# Nanobody variants against an Actinomycetes WH2 domain-containing protein

Target, a WH2 domain-containing protein from Actinomycetes: MAYPDVVALLRTYLLPIVDPVEVVSRVPLPRPDQLVQIRRVGGTELRPVRDQPRVDVFCWAATDPAAWTLADLVRRSVHALAGTVLLGPTVYRVDETLGPRSLDDPPTGTPRVWMTFSVSVRADDAIAR

Starting nanobody and first reference, numbered sequentially along the chain: EVQLVESGGGLVQAGGSLRLSCAASGSTGESLVSRWYRQAPGKQRELVASIRFLGQTNYVDSVKGRFTISRDNAENTLYLQMNSLKPEDTAVYYCWDYRPGGNELGYWGQGTQVTVSS

The two are predicted to dock like this:
Amino acid sequence: MAYPDVVALLRTYLLPIVDPVEVVSRVPLPRPDQLVQIRRVGGTELRPVRDQPRVDVFCWAATDPAAWTLADLVRRSVHALAGTVLLGPTVYRVDETLGPRSLDDPPTGTPRVWMTFSVSVRADDAIAR
Amino acid sequence: EVQLVESGGGLVQAGGSLRLSCAASGSTGESLVSRWYRQAPGKQRELVASIRFLGQTNYVDSVKGRFTISRDNAENTLYLQMNSLKPEDTAVYYCWDYRPGGNELGYWGQGTQVTVSS
């Protein structure tokens, strides 16, 4: 499979931006009060030279305003990737397939904001010379 | 590529003030995160202050209330206002800039010396 690991690239990209908040794919135990979780939830298979992974992003915090502040930072940071190189592959488009919305964690009631992106990358991109 | 040049360091008496500048040059996109680090002799480089493009700032506890980080996006310049300086603030101060595009995301300046005498 020639697809780049977009979740890993996004984690690497977001870490300095949201520091000291952790960026993870699986929620750790114990869960920190603030957290960014990124999960791959699918992608489009119709374009063999391009890949359009879909990723869920969850932003956790102790309060609703803090969760929304973290989510806005992440949202704008992901949109800033459009038209840039991300550690190898070119991100030519970012679509917000689900805008940010509150989705409190059901077991704990912890505030959490959820959004979904389609991140369009060129599969098989050679490293820019 | 992006080049960062620090200025404004020097020798100052305890209680004094200095303003550090870090000018970015080159064909560049928008900076997402900018930071000041410092390194005293024999110590590890430590984060001093950071600012995100949305304006959120963070400071190490030892400088809170004394140091202020700011950016002028039109001039592509990062600042650190340092007030009430103490001898323990003596260090080489480095700016760091994080932005999308190119082969690297983070760029370092070469550093500027700050010396605070008693």

All structures and binding effects were computed, not measured.

## 1. L32H

Once L32H was made, the predicted interaction was severely undermined. In the reference, CDR1 residue L32 lay against the target's helical Y13 and I17. The variant could not be placed reliably, suggesting that a polar ring suited this hydrophobic patch poorly.

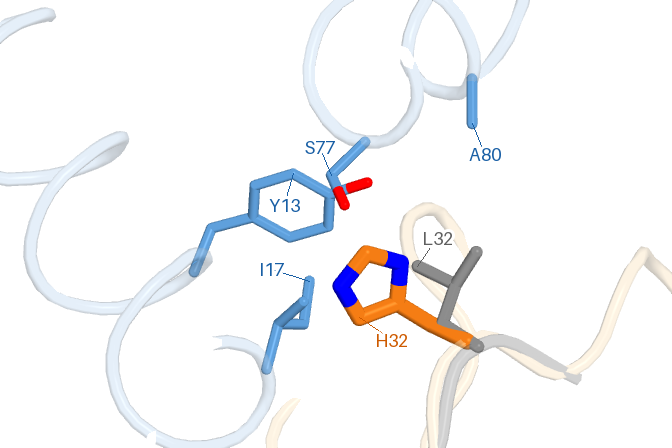
L32H overlaid on the reference pose near target Y13 and I17, with the old side chain gray, the new one orange and target residues blue. Dashes in these pictures mark polar contacts in a single prediction; the text counts only contacts that most of the models share.

## 2. L32E+Y98K

For L32E+Y98K, predicted binding moved sharply downward, and the pose became uncertain. CDR3 residue Y98 had hydrogen-bonded to the backbone of target T12 and Y13 and rested on Y13, P16 and I17. Both changes brought charge to a largely nonpolar surface, so either could have been responsible.

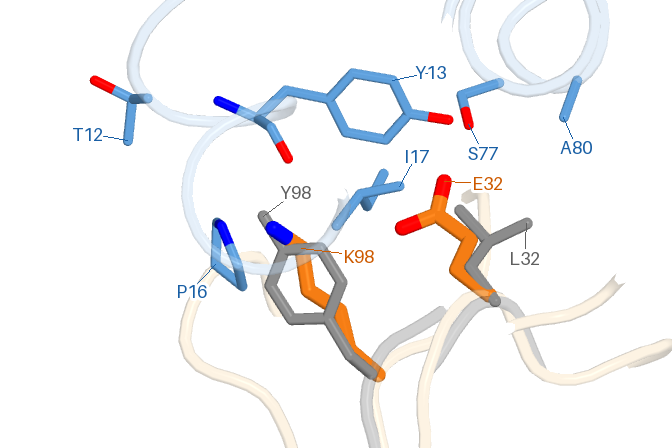
L32E+Y98K overlaid on the reference pose near target T12, Y13, P16 and I17.

## 3. F53M+G102M

F53M+G102M made for an essentially unchanged predicted binder and was not retained. In CDR2, M53 kept the phenylalanine's contacts with target L73 and R76, while M102 in CDR3 only grazed target V85 and L87. Binder N103 gained a hydrogen bond to the target G88 backbone, but Y98 lost its bond to T12, and L105 left Y13 and L87.

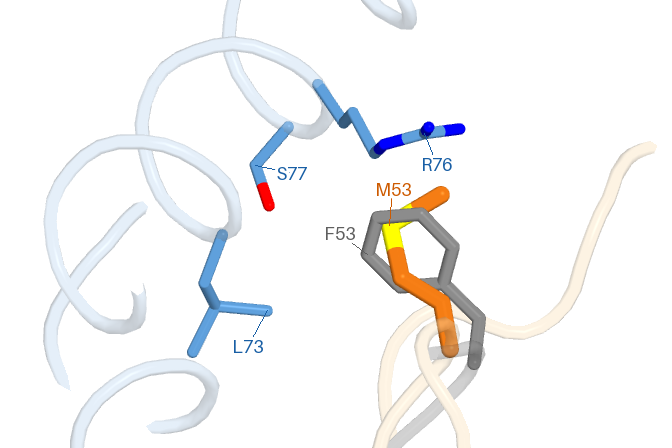
F53M beside target L73, R76 and S77.

## 4. P100Q

With P100Q, the modelled interaction was greatly weakened, leaving no dependable pose. P100 had rested against target T84, and its rigid ring may have held CDR3 in a shape that flexible, polar glutamine could not maintain.

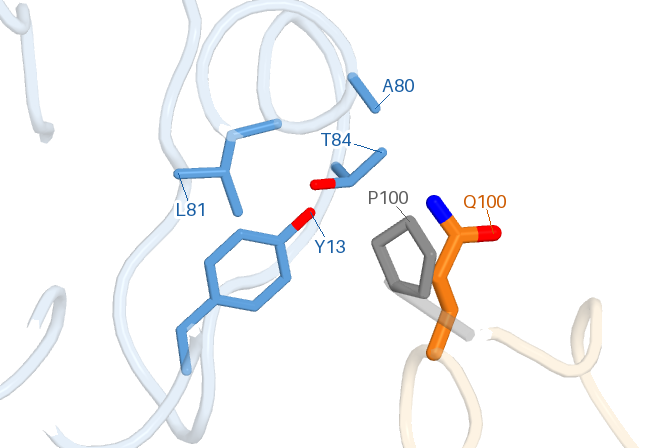
P100Q near target Y13, A80, L81 and T84.

## 5. Q56L+W96L

Predicted binding fell steeply with Q56L+W96L, and the complex was poorly defined. Q56 in CDR2 had only brushed target T69 and L73, whereas W96 in CDR3 lay against target P16. Losing a favorable aromatic-proline contact was a plausible cause, although neither change was tested alone.

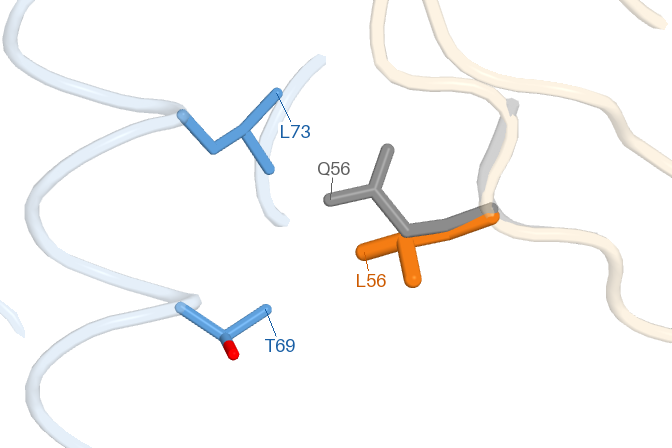
Q56L overlaid on the reference pose near target T69 and L73.

## 6. V33L

V33L yielded a much worse predicted binder whose placement was uncertain. V33 in CDR1 had contacted target I17. Leucine is also hydrophobic but longer, which suggested that space there was limited.

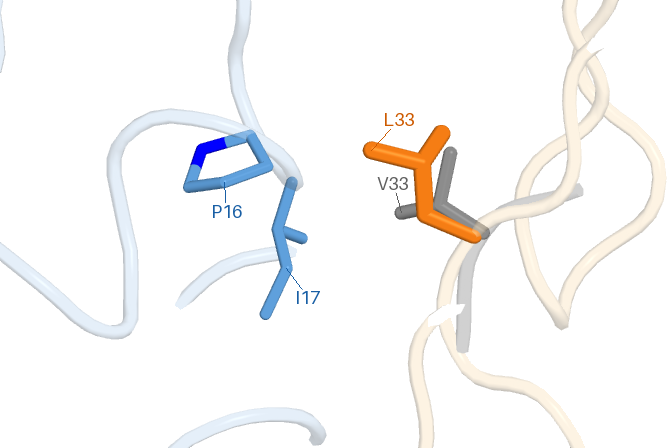
V33L overlaid on the reference pose near target P16 and I17.

## 7. V33I

After V33I, the predicted interaction was badly impaired, with no reliable pose. Isoleucine keeps valine's branching and adds a single carbon, so even slight extra bulk against target I17 appeared costly.

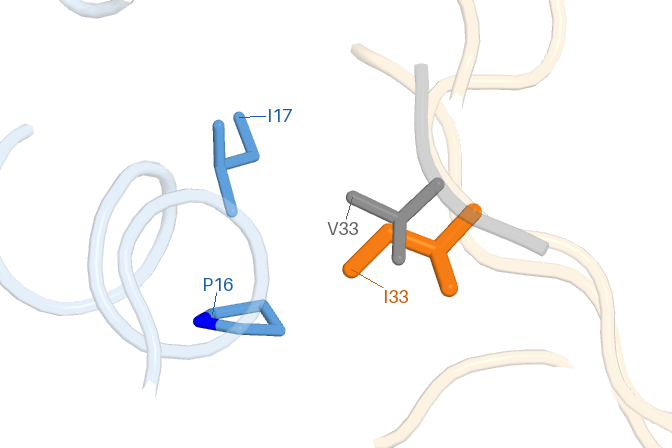
V33I near target P16 and I17.

## 8. L54H

For L54H, computed binding showed no clear shift, and the reference was kept. L54 in CDR2 had lain against target D72, L73 and R76, whereas histidine only skimmed L73. The leucine's contacts therefore seemed to contribute little.

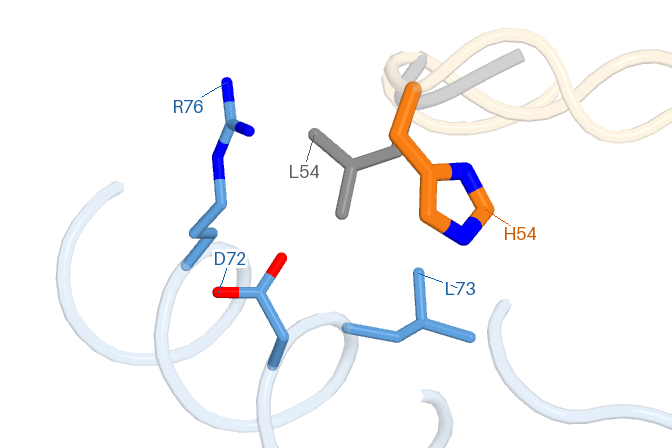
L54H beside target D72, L73 and R76.

## 9. N58R

N58R made for a better predicted binder and became the reference. N58 in CDR2 had made no stable contact, but the longer arginine reached a target loop, hydrogen-bonding to the D19 backbone and lying against P20. Its positive charge probably suited the acidic D19. Binder R52 also gained a bond to the target V18 backbone.

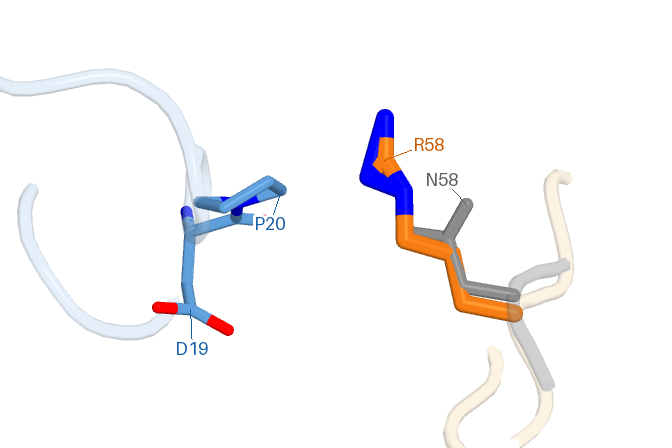
N58R beside target D19 and P20.

## 10. R52K+N103L

Once R52K+N103L was added, the predicted interaction was strengthened, and this variant became the reference. In CDR2, K52 kept the arginine's hydrogen bonds to the target I17 and D19 backbone and its contact with L73, while trading the V18 interactions for packing against I17. Binder R35 lost its bond to the target P16 backbone, and CDR3 position 103 made no stable contact before or after. The contacts did not clearly explain the gain, and neither change could be credited alone.

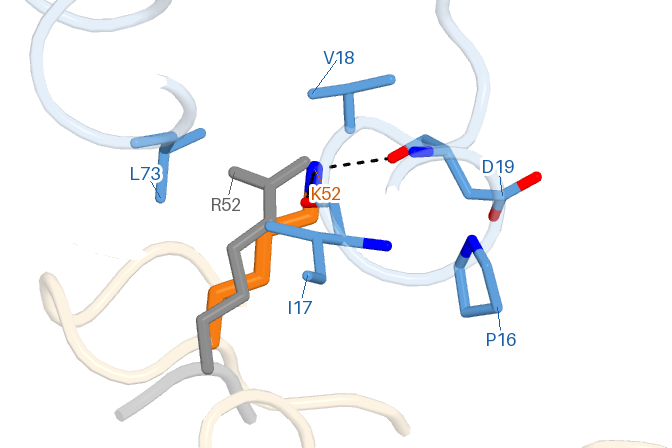
R52K beside target I17, V18, D19 and L73.

## 11. F53L+G102K

With F53L+G102K, predicted binding moved downward. L53 kept target R76 but lost L73, and K102 only grazed target G83 and V85. Binder K52 also left L73, and Y98 lost its bond to target T12. New contacts, including a salt bridge from binder E30 to target R76 and a backbone bond from binder G101 to target V85, apparently did not compensate.

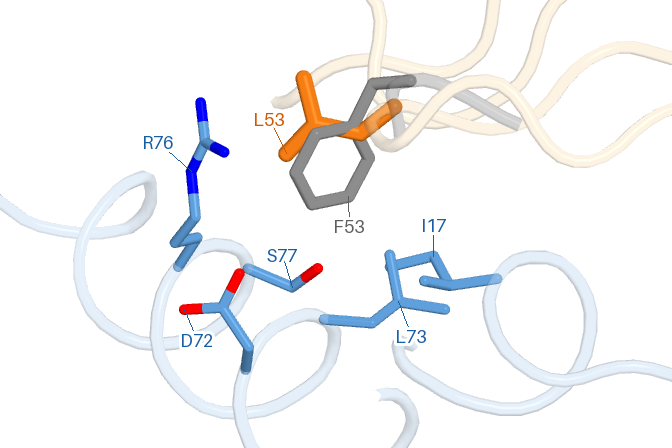
F53L near target L73 and R76.

## 12. F53E+Y98L

F53E+Y98L gave a worse predicted binder. E53 formed a salt bridge with target R76 but gave up L73. L98 still touched target P16 and I17 but lost Y13 and, lacking a hydroxyl, the backbone hydrogen bonds. Binder G102 gained backbone bonds to target V85 and L87, while K52 lost packing against I17 and L73. Either change could have caused the decline.

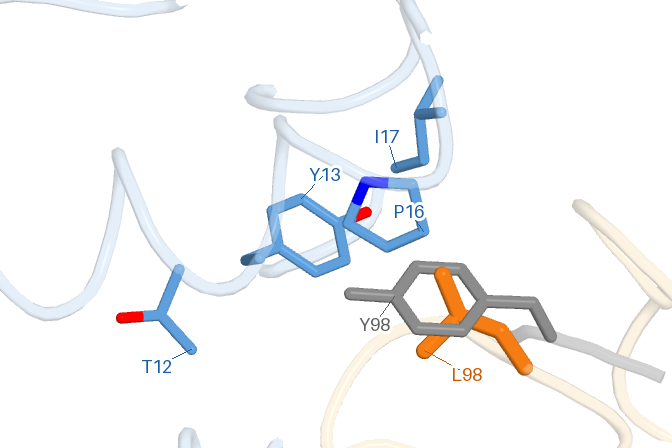
Y98L beside target T12, Y13, P16 and I17.

## 13. V33I

When V33I was made on the updated reference, the modelled interaction was weakened, though this time a pose was defined. I33 touched target P16 as well as I17, and CDR3 gained backbone bonds to target V85. However, binder K52 lost packing against I17 and L73, and L54 left D72, suggesting that the extra bulk displaced CDR2.

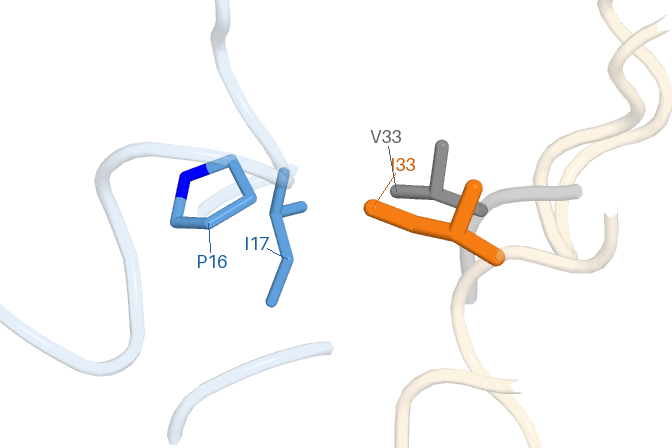
V33I beside target P16 and I17.

## 14. V33P

For V33P, predicted binding dropped sharply, and the binder's position was unresolved. Proline is close to valine in size but restricts the backbone and lacks an amide hydrogen, so it may have distorted the segment facing target I17.

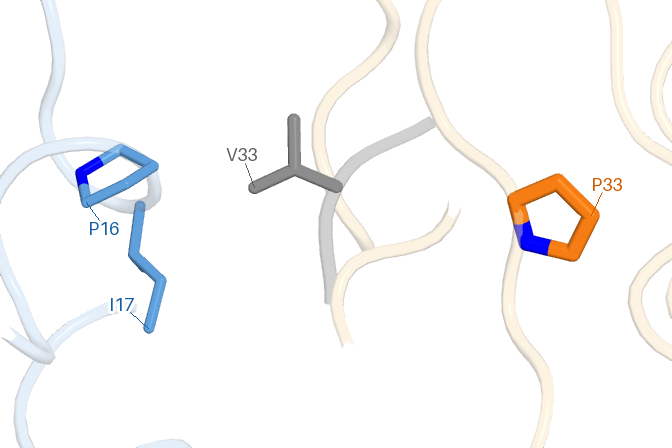
V33P overlaid on the reference pose near target P16 and I17.

## 15. P100I

P100I made for a poorer predicted binder. Isoleucine kept the contacts that proline now made with target Y13, A80 and T84 and added L81, while binder R35 regained its bond to the target P16 backbone. These contacts did not explain the decline. As with glutamine, the loss of proline's rigidity may have mattered.

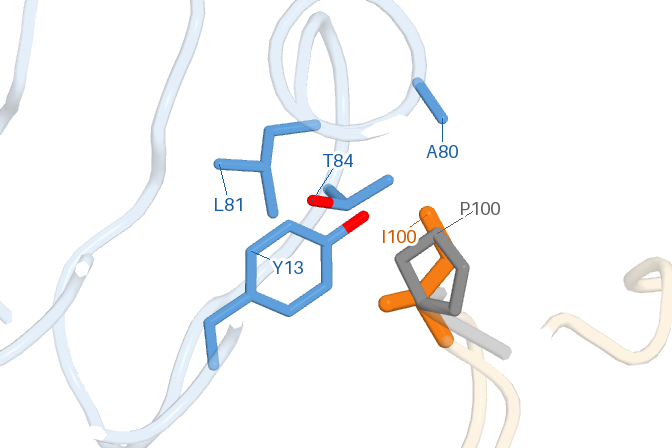
P100I beside target Y13, A80, L81 and T84.

## 16. F53I

With F53I, the predicted interaction was about the same, and the reference was kept. I53 retained target R76 but lost L73. Gains elsewhere may have offset this: binder E30 formed a salt bridge with R76, L32 touched target S77, and R35 bonded to the target P16 backbone.

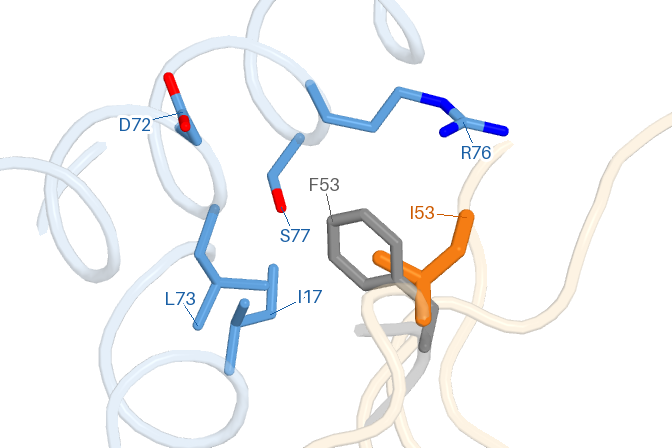
F53I near target L73, R76 and S77.

## 17. V33D+K52V

Predicted binding fell steeply with V33D+K52V, and no trustworthy pose emerged. Aspartate put a charge where valine had met target I17, and V52 could not supply lysine's hydrogen bonds to the target I17 and D19 backbone. Either change could have disrupted the interface.

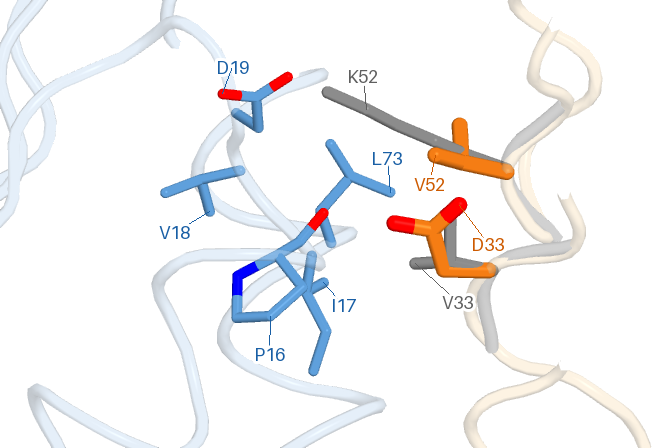
V33D+K52V overlaid on the reference pose near target P16, I17, D19 and L73.

## Final design and target preferences

The best design was variant 10, carrying R52K+N58R+N103L: EVQLVESGGGLVQAGGSLRLSCAASGSTGESLVSRWYRQAPGKQRELVASIKFLGQTRYVDSVKGRFTISRDNAENTLYLQMNSLKPEDTAVYYCWDYRPGGLELGYWGQGTQVTVSS

Its predicted binding was far better than that of the starting nanobody, and its interface was modelled with confidence.

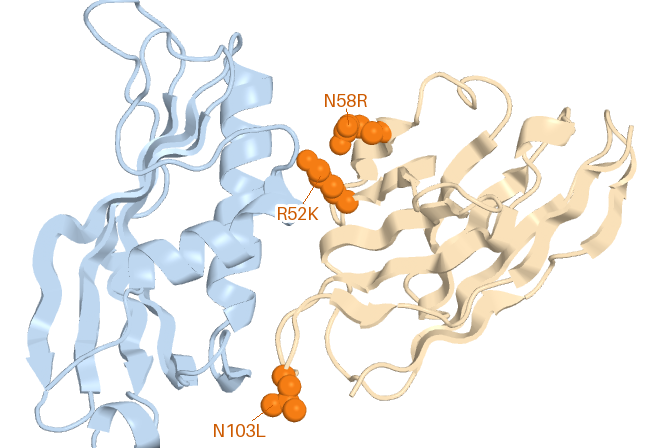
The final complex, with the target pale blue, the binder pale orange and side chains that differ from the start as orange spheres.

The predictions favored closely fitted nonpolar side chains against target Y13, P16 and I17: leucine at binder position 32 and valine at 33. Proline was preferred at 100, facing target Y13, A80 and T84. Binder W96 and Y98, the latter also bonding to the target backbone, appeared worth keeping, although each was replaced only alongside another change.

Around target D19, the predictions favored long, positively charged side chains. In the final model, binder R35 and R58 formed salt bridges with D19, and K52 bonded to the I17 and D19 backbone. The surface around target L73 and R76 was more permissive, accepting isoleucine or methionine at binder position 53 and histidine at 54 without a predicted gain.

The changes to avoid were polar or charged residues against the hydrophobic patch, extra bulk or proline at binder position 33, and replacement of binder P100, even where the new side chain added contacts.